User: The target is a pyridoxamine 5'-phosphate oxidase N-terminal domain-containing protein from the Terrabacteria group, possibly just one domain of it: MSEPGSFGLLEGHRYMRLTTFRRSGEAVPTTVWFALVEGRAYVFTSANSGKAKRIRNNPHVTLKPSNFRGRPRARSSVEAEARLMDKNEEEMPNRAIDQKYGWQYRLFNYVLGLPKNPPEHVFLELRPTGDPG

The starting design is an 80-residue minibinder: MSEEEEIKKYFKEIIEELGDLLNRAKENYADEPKVMKKLTKKTKKLKKEVEKAYRKKKINKKRLFKYVSKLVVLMFYILS

Backbone model:
């Protein structure tokens, strides 16, 4: 049911269902917000999140559009490869998330920075399977 | 629609979204039960607070802004 190729099905959607996989092969779906830039998707997440840990072990993921209630907005998924981005790569995806979510993202970032030692966060870059890195 | 009716509508929407957000926290943090418990507790507390304000007809722009802000912060924690 997954479709290789473009992320066109994600256009116009605020949320997606990102499915990562345990070592056992068990699928773990999460509903996340994201931004699209030039055919790739970007997700802001905690560096120690379950999805980040699973992607470090297995970069193969699937995704499909979703609503806020977590209901898929398409019957098919797209296969993708995920990686954790380095800090020096984060200006562009940060701008993209800011452009998409605006004041909501800025409010979150303000609150996230209030603790003395805020939790480390990272961007995930998702590319369609077969897309050269 | 009057301003008051519009604000009432947004309060109802916030209450629904907080209910849905509880489900997202349980789903997204199934592997992290301490985080899931913390986030669901915060979300339930806010939902009860908004419900109480709505029931007591304490619906105005100032309260709406406060509850939307708290909702947005929880949304991004849970959906990140």
């Amino acid at each position: 049911m997954s479709e290789p190729g473009s992320f066109g099905l994600l256009e116009g959607h605020r949320y997606m269902r990102l499915t990562t996989f345990r070592r056992s092969g068990e699928a773990v779906p999460t509903t996340v917000w994201f931004a699209l830039v030039e055919g790739r998707a970007y997700v802001f997440t905690s560096a120690n999140s379950g999805k980040a840990k699973r992607i470090r072990n297995n970069p193969h993921v699937t995704l499909k559009p979703s609503n806020f209630r977590g209901r898929p907005r398409a019957r098919s998924s797209v296969e993708a490869e995920a990686r954790l981005m380095d800090k020096n790569e984060e200006e562009m995806p940060n701008r993209a998330i800011d452009q998409k979510y605006g004041w909501q993202y800025r409010l979150f970032n303000y609150v996230l920075g209030l603790p003395k030692n805020p939790p480390e966060h990272v961007f995930l870059e998702l590319r369609p399977t077969g897309d050269p890195g | 629609m009057s301003e008051e009716e519009e604000i009432k509508k947004y309060f109802k929407e916030i209450i629904e979204e907080l209910g849905d957000l509880l489900n997202r926290a349980k789903e997204n943090y199934a592997d992290e039960p301490k985080v899931m418990k913390k986030l669901t507790k915060k979300t339930k507390k806010l939902k009860k607070e908004v419900e109480k304000a709505y029931r007591k007809k304490k619906i105005n722009k100032k309260r709406l802004f406060k509850y939307v802000s708290k909702l947005v912060v929880l949304m991004f924690y849970i959906l990140s």

Where do they meet?

Advisor: The binder's first helix lies against target Phe68, Arg69, Thr30 and Thr31, and the following loop reaches target Arg22, Gly50 and Arg54. Its third helix meets a largely hydrophobic surface including target Tyr15, Trp33 and the helix spanning Tyr101 to Leu112. All structures and outcomes here are computed, and none reflects a measured affinity.

User: The parent sequence is the best design so far, initially the starting one. Is E16D a stronger or weaker binder?

Advisor: Neither; it is predicted to bind about equally. Binder Glu16 forms a salt bridge with target Arg69 that the shorter Asp does not keep, so this bridge seems dispensable.

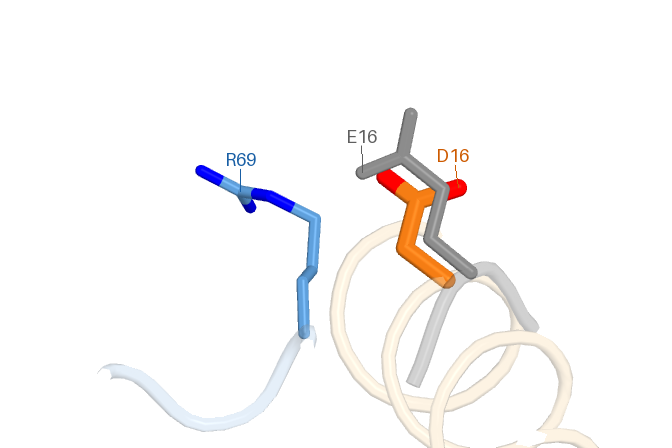
E16D beside target Arg69, with the old side chain gray, the new one orange and target residues blue. Each close-up shows one of several predicted models, with close polar atoms joined by dashes; the description keeps to bonds found in a majority of the models.

User: Does E16Y+E27Q+Y77I help or hurt?

Advisor: It hurts predicted binding. In the parent sequence, Glu16 pairs with target Arg69, Glu27 grazes target Pro29 and Thr31, and Tyr77 rests on target Phe108 and Leu112. The smaller Ile may cover that hydrophobic patch poorly, but the variant has no reliable placement, and no edit is isolated.

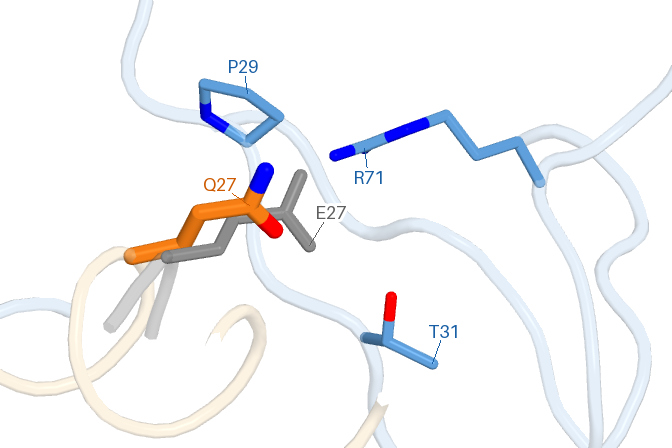
E27Q with target Pro29, Thr31 and Arg71.

User: Would L21M+E32L+L79T be preferred over the parent sequence?

Advisor: No, the parent sequence is predicted to bind far better. Its Leu21 touches target Phe68, Glu32 hydrogen-bonds to the backbone of target Gly50, and Leu79 nestles among target Tyr15, Thr31, Trp33 and Phe68. Leu32 cannot make that side-chain bond, and Thr79 offers less hydrophobic surface. Either could matter, though the new contacts are uncertain.

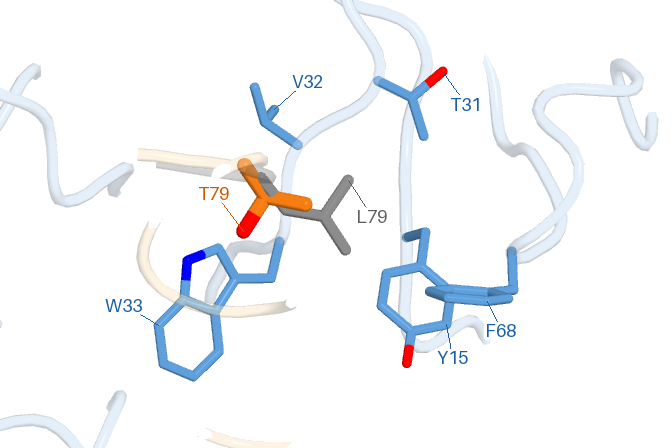
L79T, overlaid on the parent sequence's pose, with target Tyr15, Thr31, Trp33 and Phe68.

User: What verdict would you give R24E+F76L+S80D?

Advisor: Unfavourable; predicted binding drops sharply. Binder Arg24 hydrogen-bonds to the backbone of target Arg69, Phe76 sits among target Trp33, Tyr101, Gln104, Tyr105 and Phe108, and Ser80 bonds through its backbone to target Lys51. The variant finds no dependable position. Reversing the charge at 24 and shrinking 76 are both plausible causes.

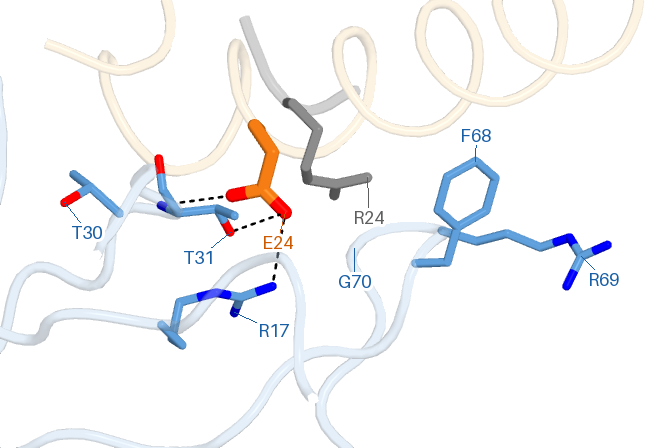
R24E with target Thr31, Phe68, Arg69 and Gly70.

User: Is R24N+N28S+Y77R+L79P bad news for binding?

Advisor: Yes, predicted binding suffers badly. Binder Asn28 hydrogen-bonds to the backbone of target Thr31, and Leu79 pairs backbone to backbone with target Trp33. Proline has no amide hydrogen and distorts helices, Asn24 and Ser28 shorten polar anchors, and Arg77 brings charge to a hydrophobic patch. These are inferences, since the complex is not modelled convincingly.

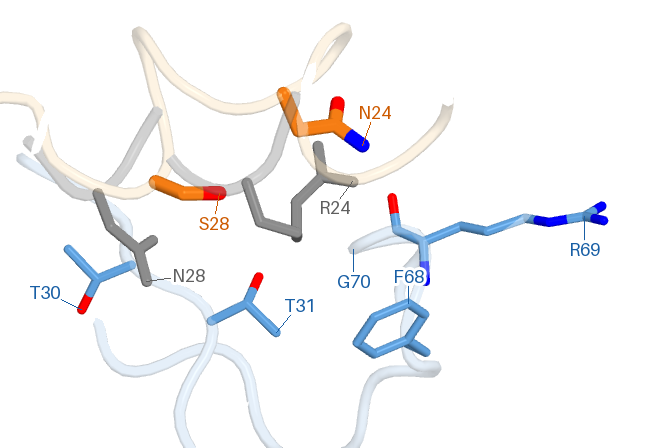
R24N+N28S, overlaid on the parent sequence's pose, with target Thr30, Thr31 and Arg69.

User: Which better describes E17M+N28V+L79P, stronger or weaker?

Advisor: Much weaker, by prediction. Binder Glu17 leans on target Phe68, which Met could conceivably do too. However, Val cannot reproduce Asn28's hydrogen bond to target Thr31, and proline again replaces Leu79 beside target Trp33. With the variant's placement unresolved, their effects cannot be separated.

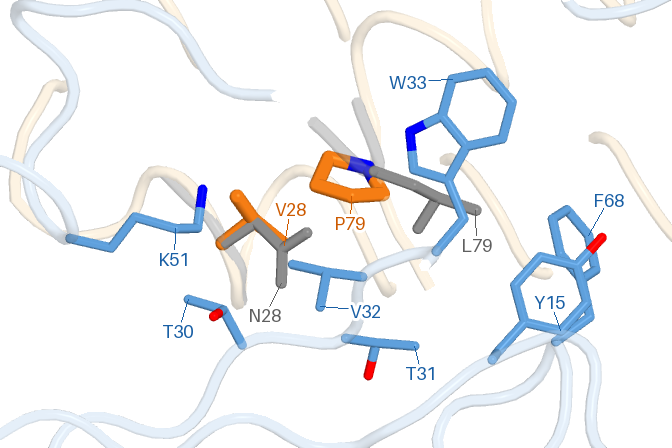
L79P+N28V, overlaid on the parent sequence's pose, with target Tyr15, Thr30, Thr31 and Trp33.

User: Does L21Q+R24L+Y77H+L79N help or hurt?

Advisor: It is predicted to hurt a great deal. Binder residues 21, 77 and 79, which lie against target aromatics, all become more polar, while 24 loses the group that bonds to target Arg69. That mismatch may explain why no trustworthy complex emerges.

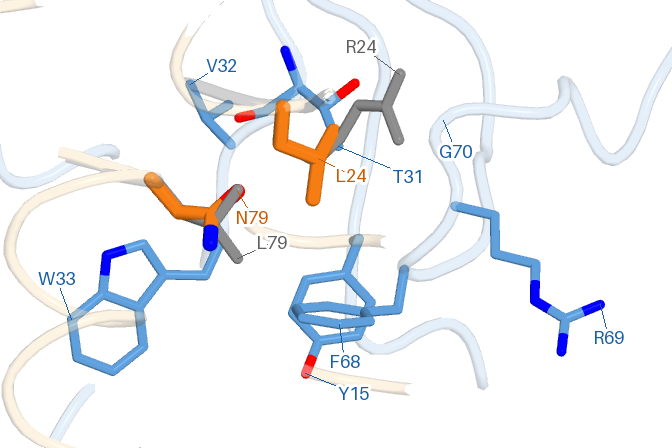
L79N+R24L, overlaid on the parent sequence's pose, with target Tyr15, Trp33, Phe68 and Arg69.

User: Would N28L+E32D+V72M be preferred for engaging the target?

Advisor: No, the parent sequence is far ahead in the predictions. Its Val72 fits against target Trp103, Gln104 and Leu107, where Met may be too long. Leu28 gives up the side-chain bond to target Thr31, and Asp32 may fall short of target Gly50. The variant's pose is too uncertain to check these ideas.

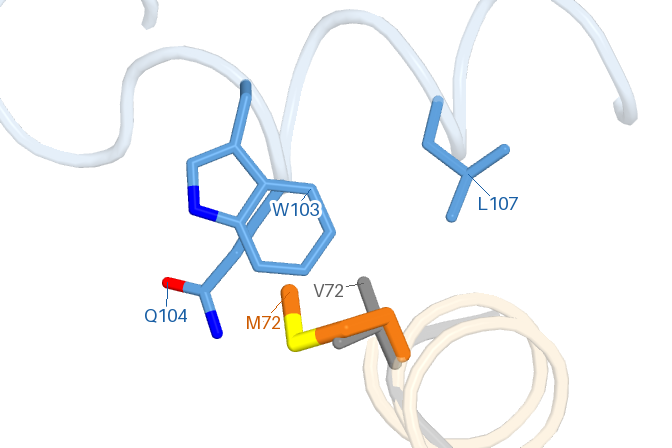
V72M, overlaid on the parent sequence's pose, with target Trp103, Gln104 and Leu107.

User: What is your verdict on K57G?

Advisor: Neutral; predicted binding is about flat. Binder position 57 lies in a loop and makes no lasting target contact as either Lys or Gly.

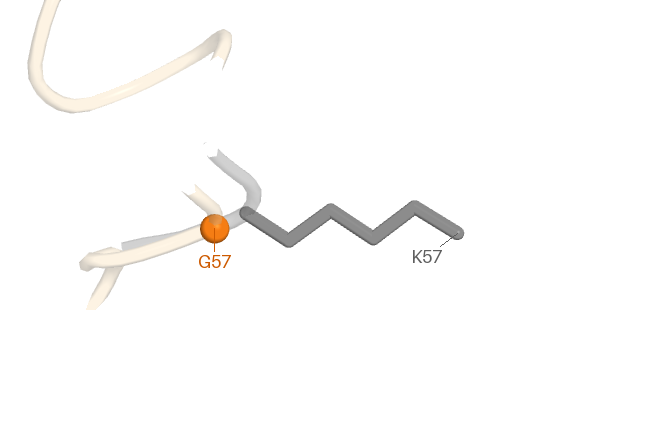
K57G, with no target residue close enough to draw.

User: Is A30K bad news?

Advisor: No, it is neutral news for predicted binding. Binder Ala30, in the loop after the first helix, has no steady target contact. Lys puts a positive charge near target Arg22, but any repulsion seems small, perhaps because the flexible side chain can turn away.

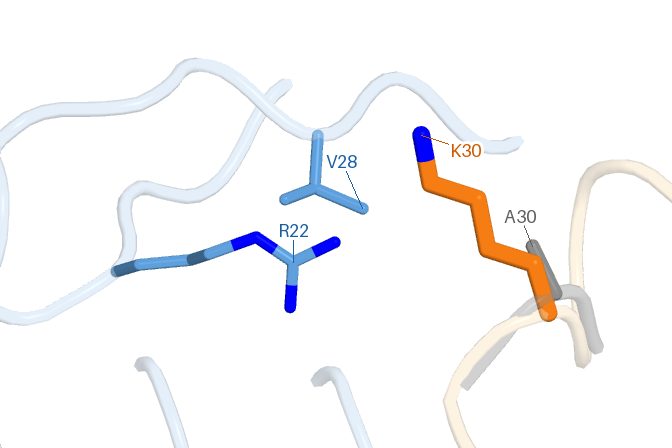
A30K with target Arg22 and Val28.

User: Is E17F+R24K+E32L+S80V stronger or weaker than the parent sequence?

Advisor: Far weaker in the prediction. Phe17 adds bulk beside target Phe68, and Val80 adds branching at the tip near target Lys51. Lys24 keeps the charge but lacks arginine's broad hydrogen-bonding group, and Leu32 forfeits the bond to target Gly50. No credible pose shows which matters most.

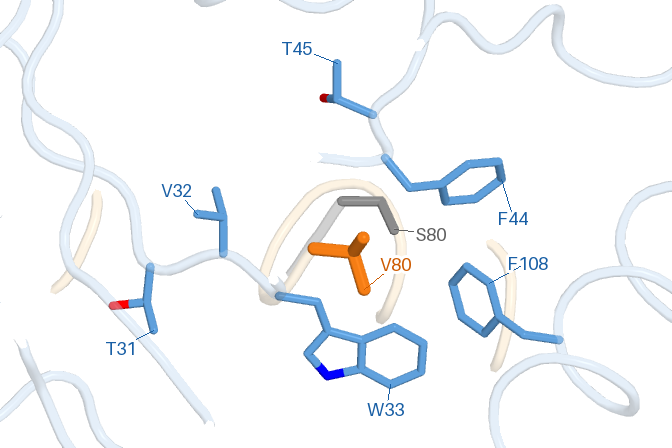
S80V with target Thr31, Val32, Trp33, Phe44, Thr45 and Phe108.

User: Does N23E+R55K+M75K help or hurt?

Advisor: It helps predicted binding greatly and becomes the parent sequence. Binder positions 23 and 55 make no steady target contact before or after. Met75 touches target Phe68, whereas Lys75 also lies against target Trp33 and hydrogen-bonds to it through the backbone. Lysine's long hydrocarbon stem may suit these rings, but the gain belongs to all three edits together.

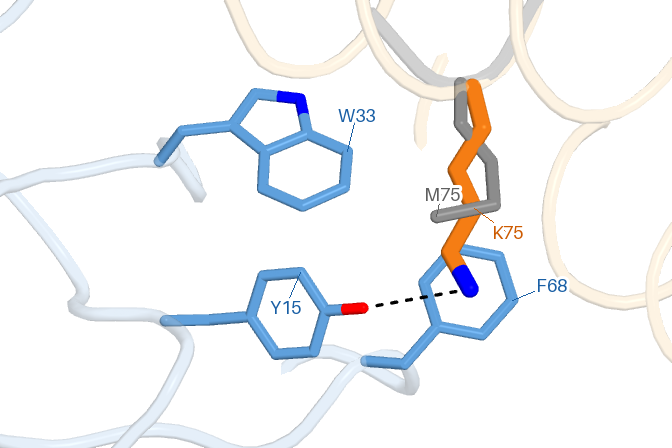
M75K with target Tyr15, Trp33 and Phe68.

User: Would L79F be preferred over this parent sequence?

Advisor: No, the parent sequence is expected to bind better. Phe79 keeps leucine's contacts, including the backbone bond to target Trp33, and adds target Val32. Yet binder Arg24 no longer rests against target Thr31 and Gly70, suggesting that the larger ring disturbs the neighbouring fit.

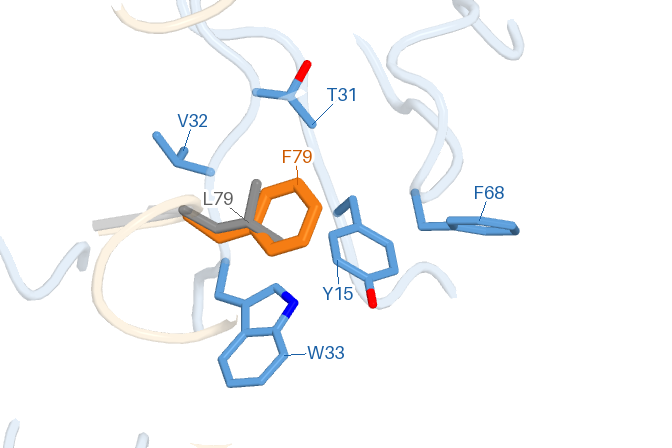
L79F with target Tyr15, Thr31, Val32, Trp33 and Phe68.

User: What verdict does E27H+D31A+F76M+Y77M get?

Advisor: Unfavourable; predicted binding falls steeply. In the current parent sequence, Glu27 forms a salt bridge with target Arg17, and Asp31 with target Arg22 and Arg54. Phe76 and Tyr77 both meet target Phe108. Losing acids opposite arginines could be costly, but two rings also go, and the variant cannot be placed with confidence.

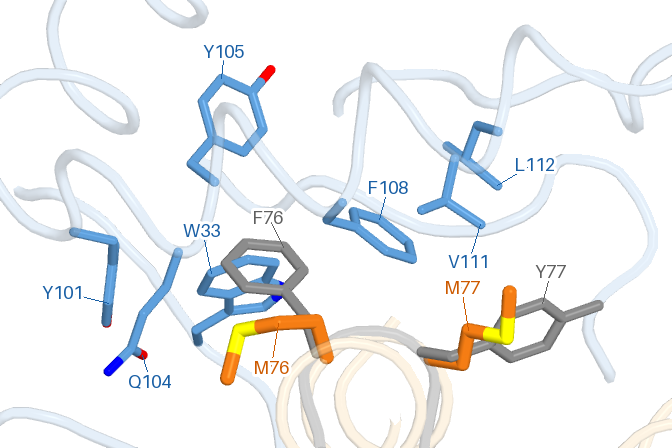
F76M+Y77M with target Trp33, Tyr101, Tyr105, Phe108 and Leu112.

User: Is F76M alone bad news?

Advisor: No, good news: predicted binding rises, and the edit joins the parent sequence. Like Phe, binder Met76 touches target Trp33, Tyr101, Tyr105 and Phe108 and keeps a backbone bond to Trp33. The contacts do not explain the gain, though a flexible chain may settle better among the rings. The previous design's loss therefore probably involves its other edits.

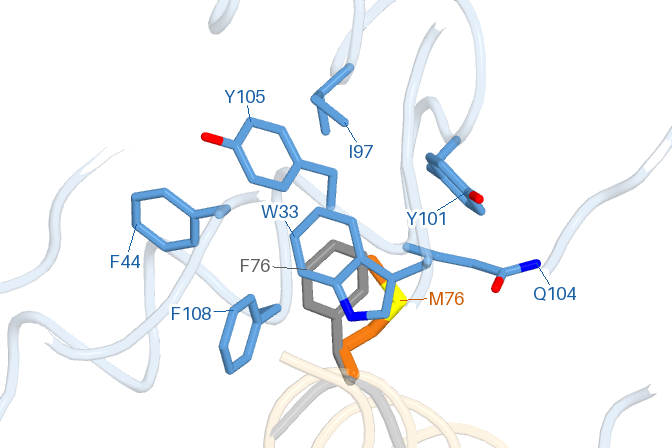
F76M with target Trp33, Tyr101, Tyr105 and Phe108.

User: Which better describes E16D+D20A+A30K+Y67F, stronger or weaker?

Advisor: A stronger binder by prediction, so all four edits are kept. Binder Ala20 loses aspartate's salt bridge to target Arg69 but still touches it and Phe68. Asp16 now bridges to Arg69, which Glu16 only brushes in the parent sequence. Lys30 again sits near target Arg22, and position 67 has no steady target contact either way. E16D and A30K are each neutral in the starting design, so D20A, Y67F or the combination may be responsible.

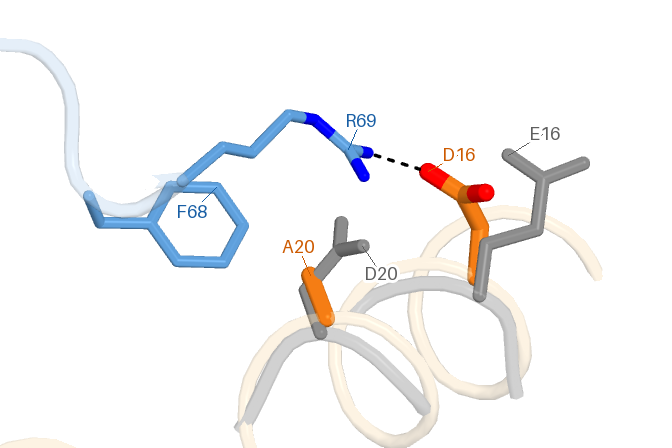
D20A+E16D with target Phe68 and Arg69.

User: Which design is best overall?

Advisor: That last one, carrying E16D+D20A+N23E+A30K+R55K+Y67F+M75K+F76M. Its interface is modelled confidently, and it is predicted to bind far better than the start: MSEEEEIKKYFKEIIDELGALLERAKENYKDEPKVMKKLTKKTKKLKKEVEKAYKKKKINKKRLFKFVSKLVVLKMYILS

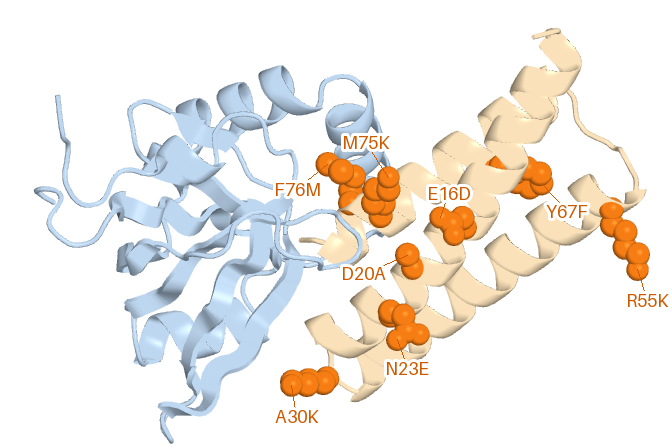
The final complex, with the target pale blue, the binder pale orange and changed side chains as orange spheres.

User: What does this target want from a binder?

Advisor: The predictions favour hydrophobic side chains of the right size on the binder's third helix. Single edits support Met over Phe at 76, among the target's aromatics, and Leu over Phe at 79, whose backbone bonds to target Trp33. Val72, Val73 and Tyr77 cover the target helix from Trp103 to Leu112. Lys75 comes with the large gain, though it has no steady target contact in the final complex.

Elsewhere, they favour keeping binder Arg24, Asn28 and Glu32 for hydrogen bonds to the target backbone, Asp31 opposite target Arg22 and Arg54, and Glu17 and Leu21 against target Phe68. Asp16 with Ala20 suits target Arg69, while binder positions 30 and 57 tolerate the changes tried.

They disfavour designs with proline or polar residues at 79, or with several anchors replaced at once. That evidence comes from combined edits, so each residue's share remains uncertain.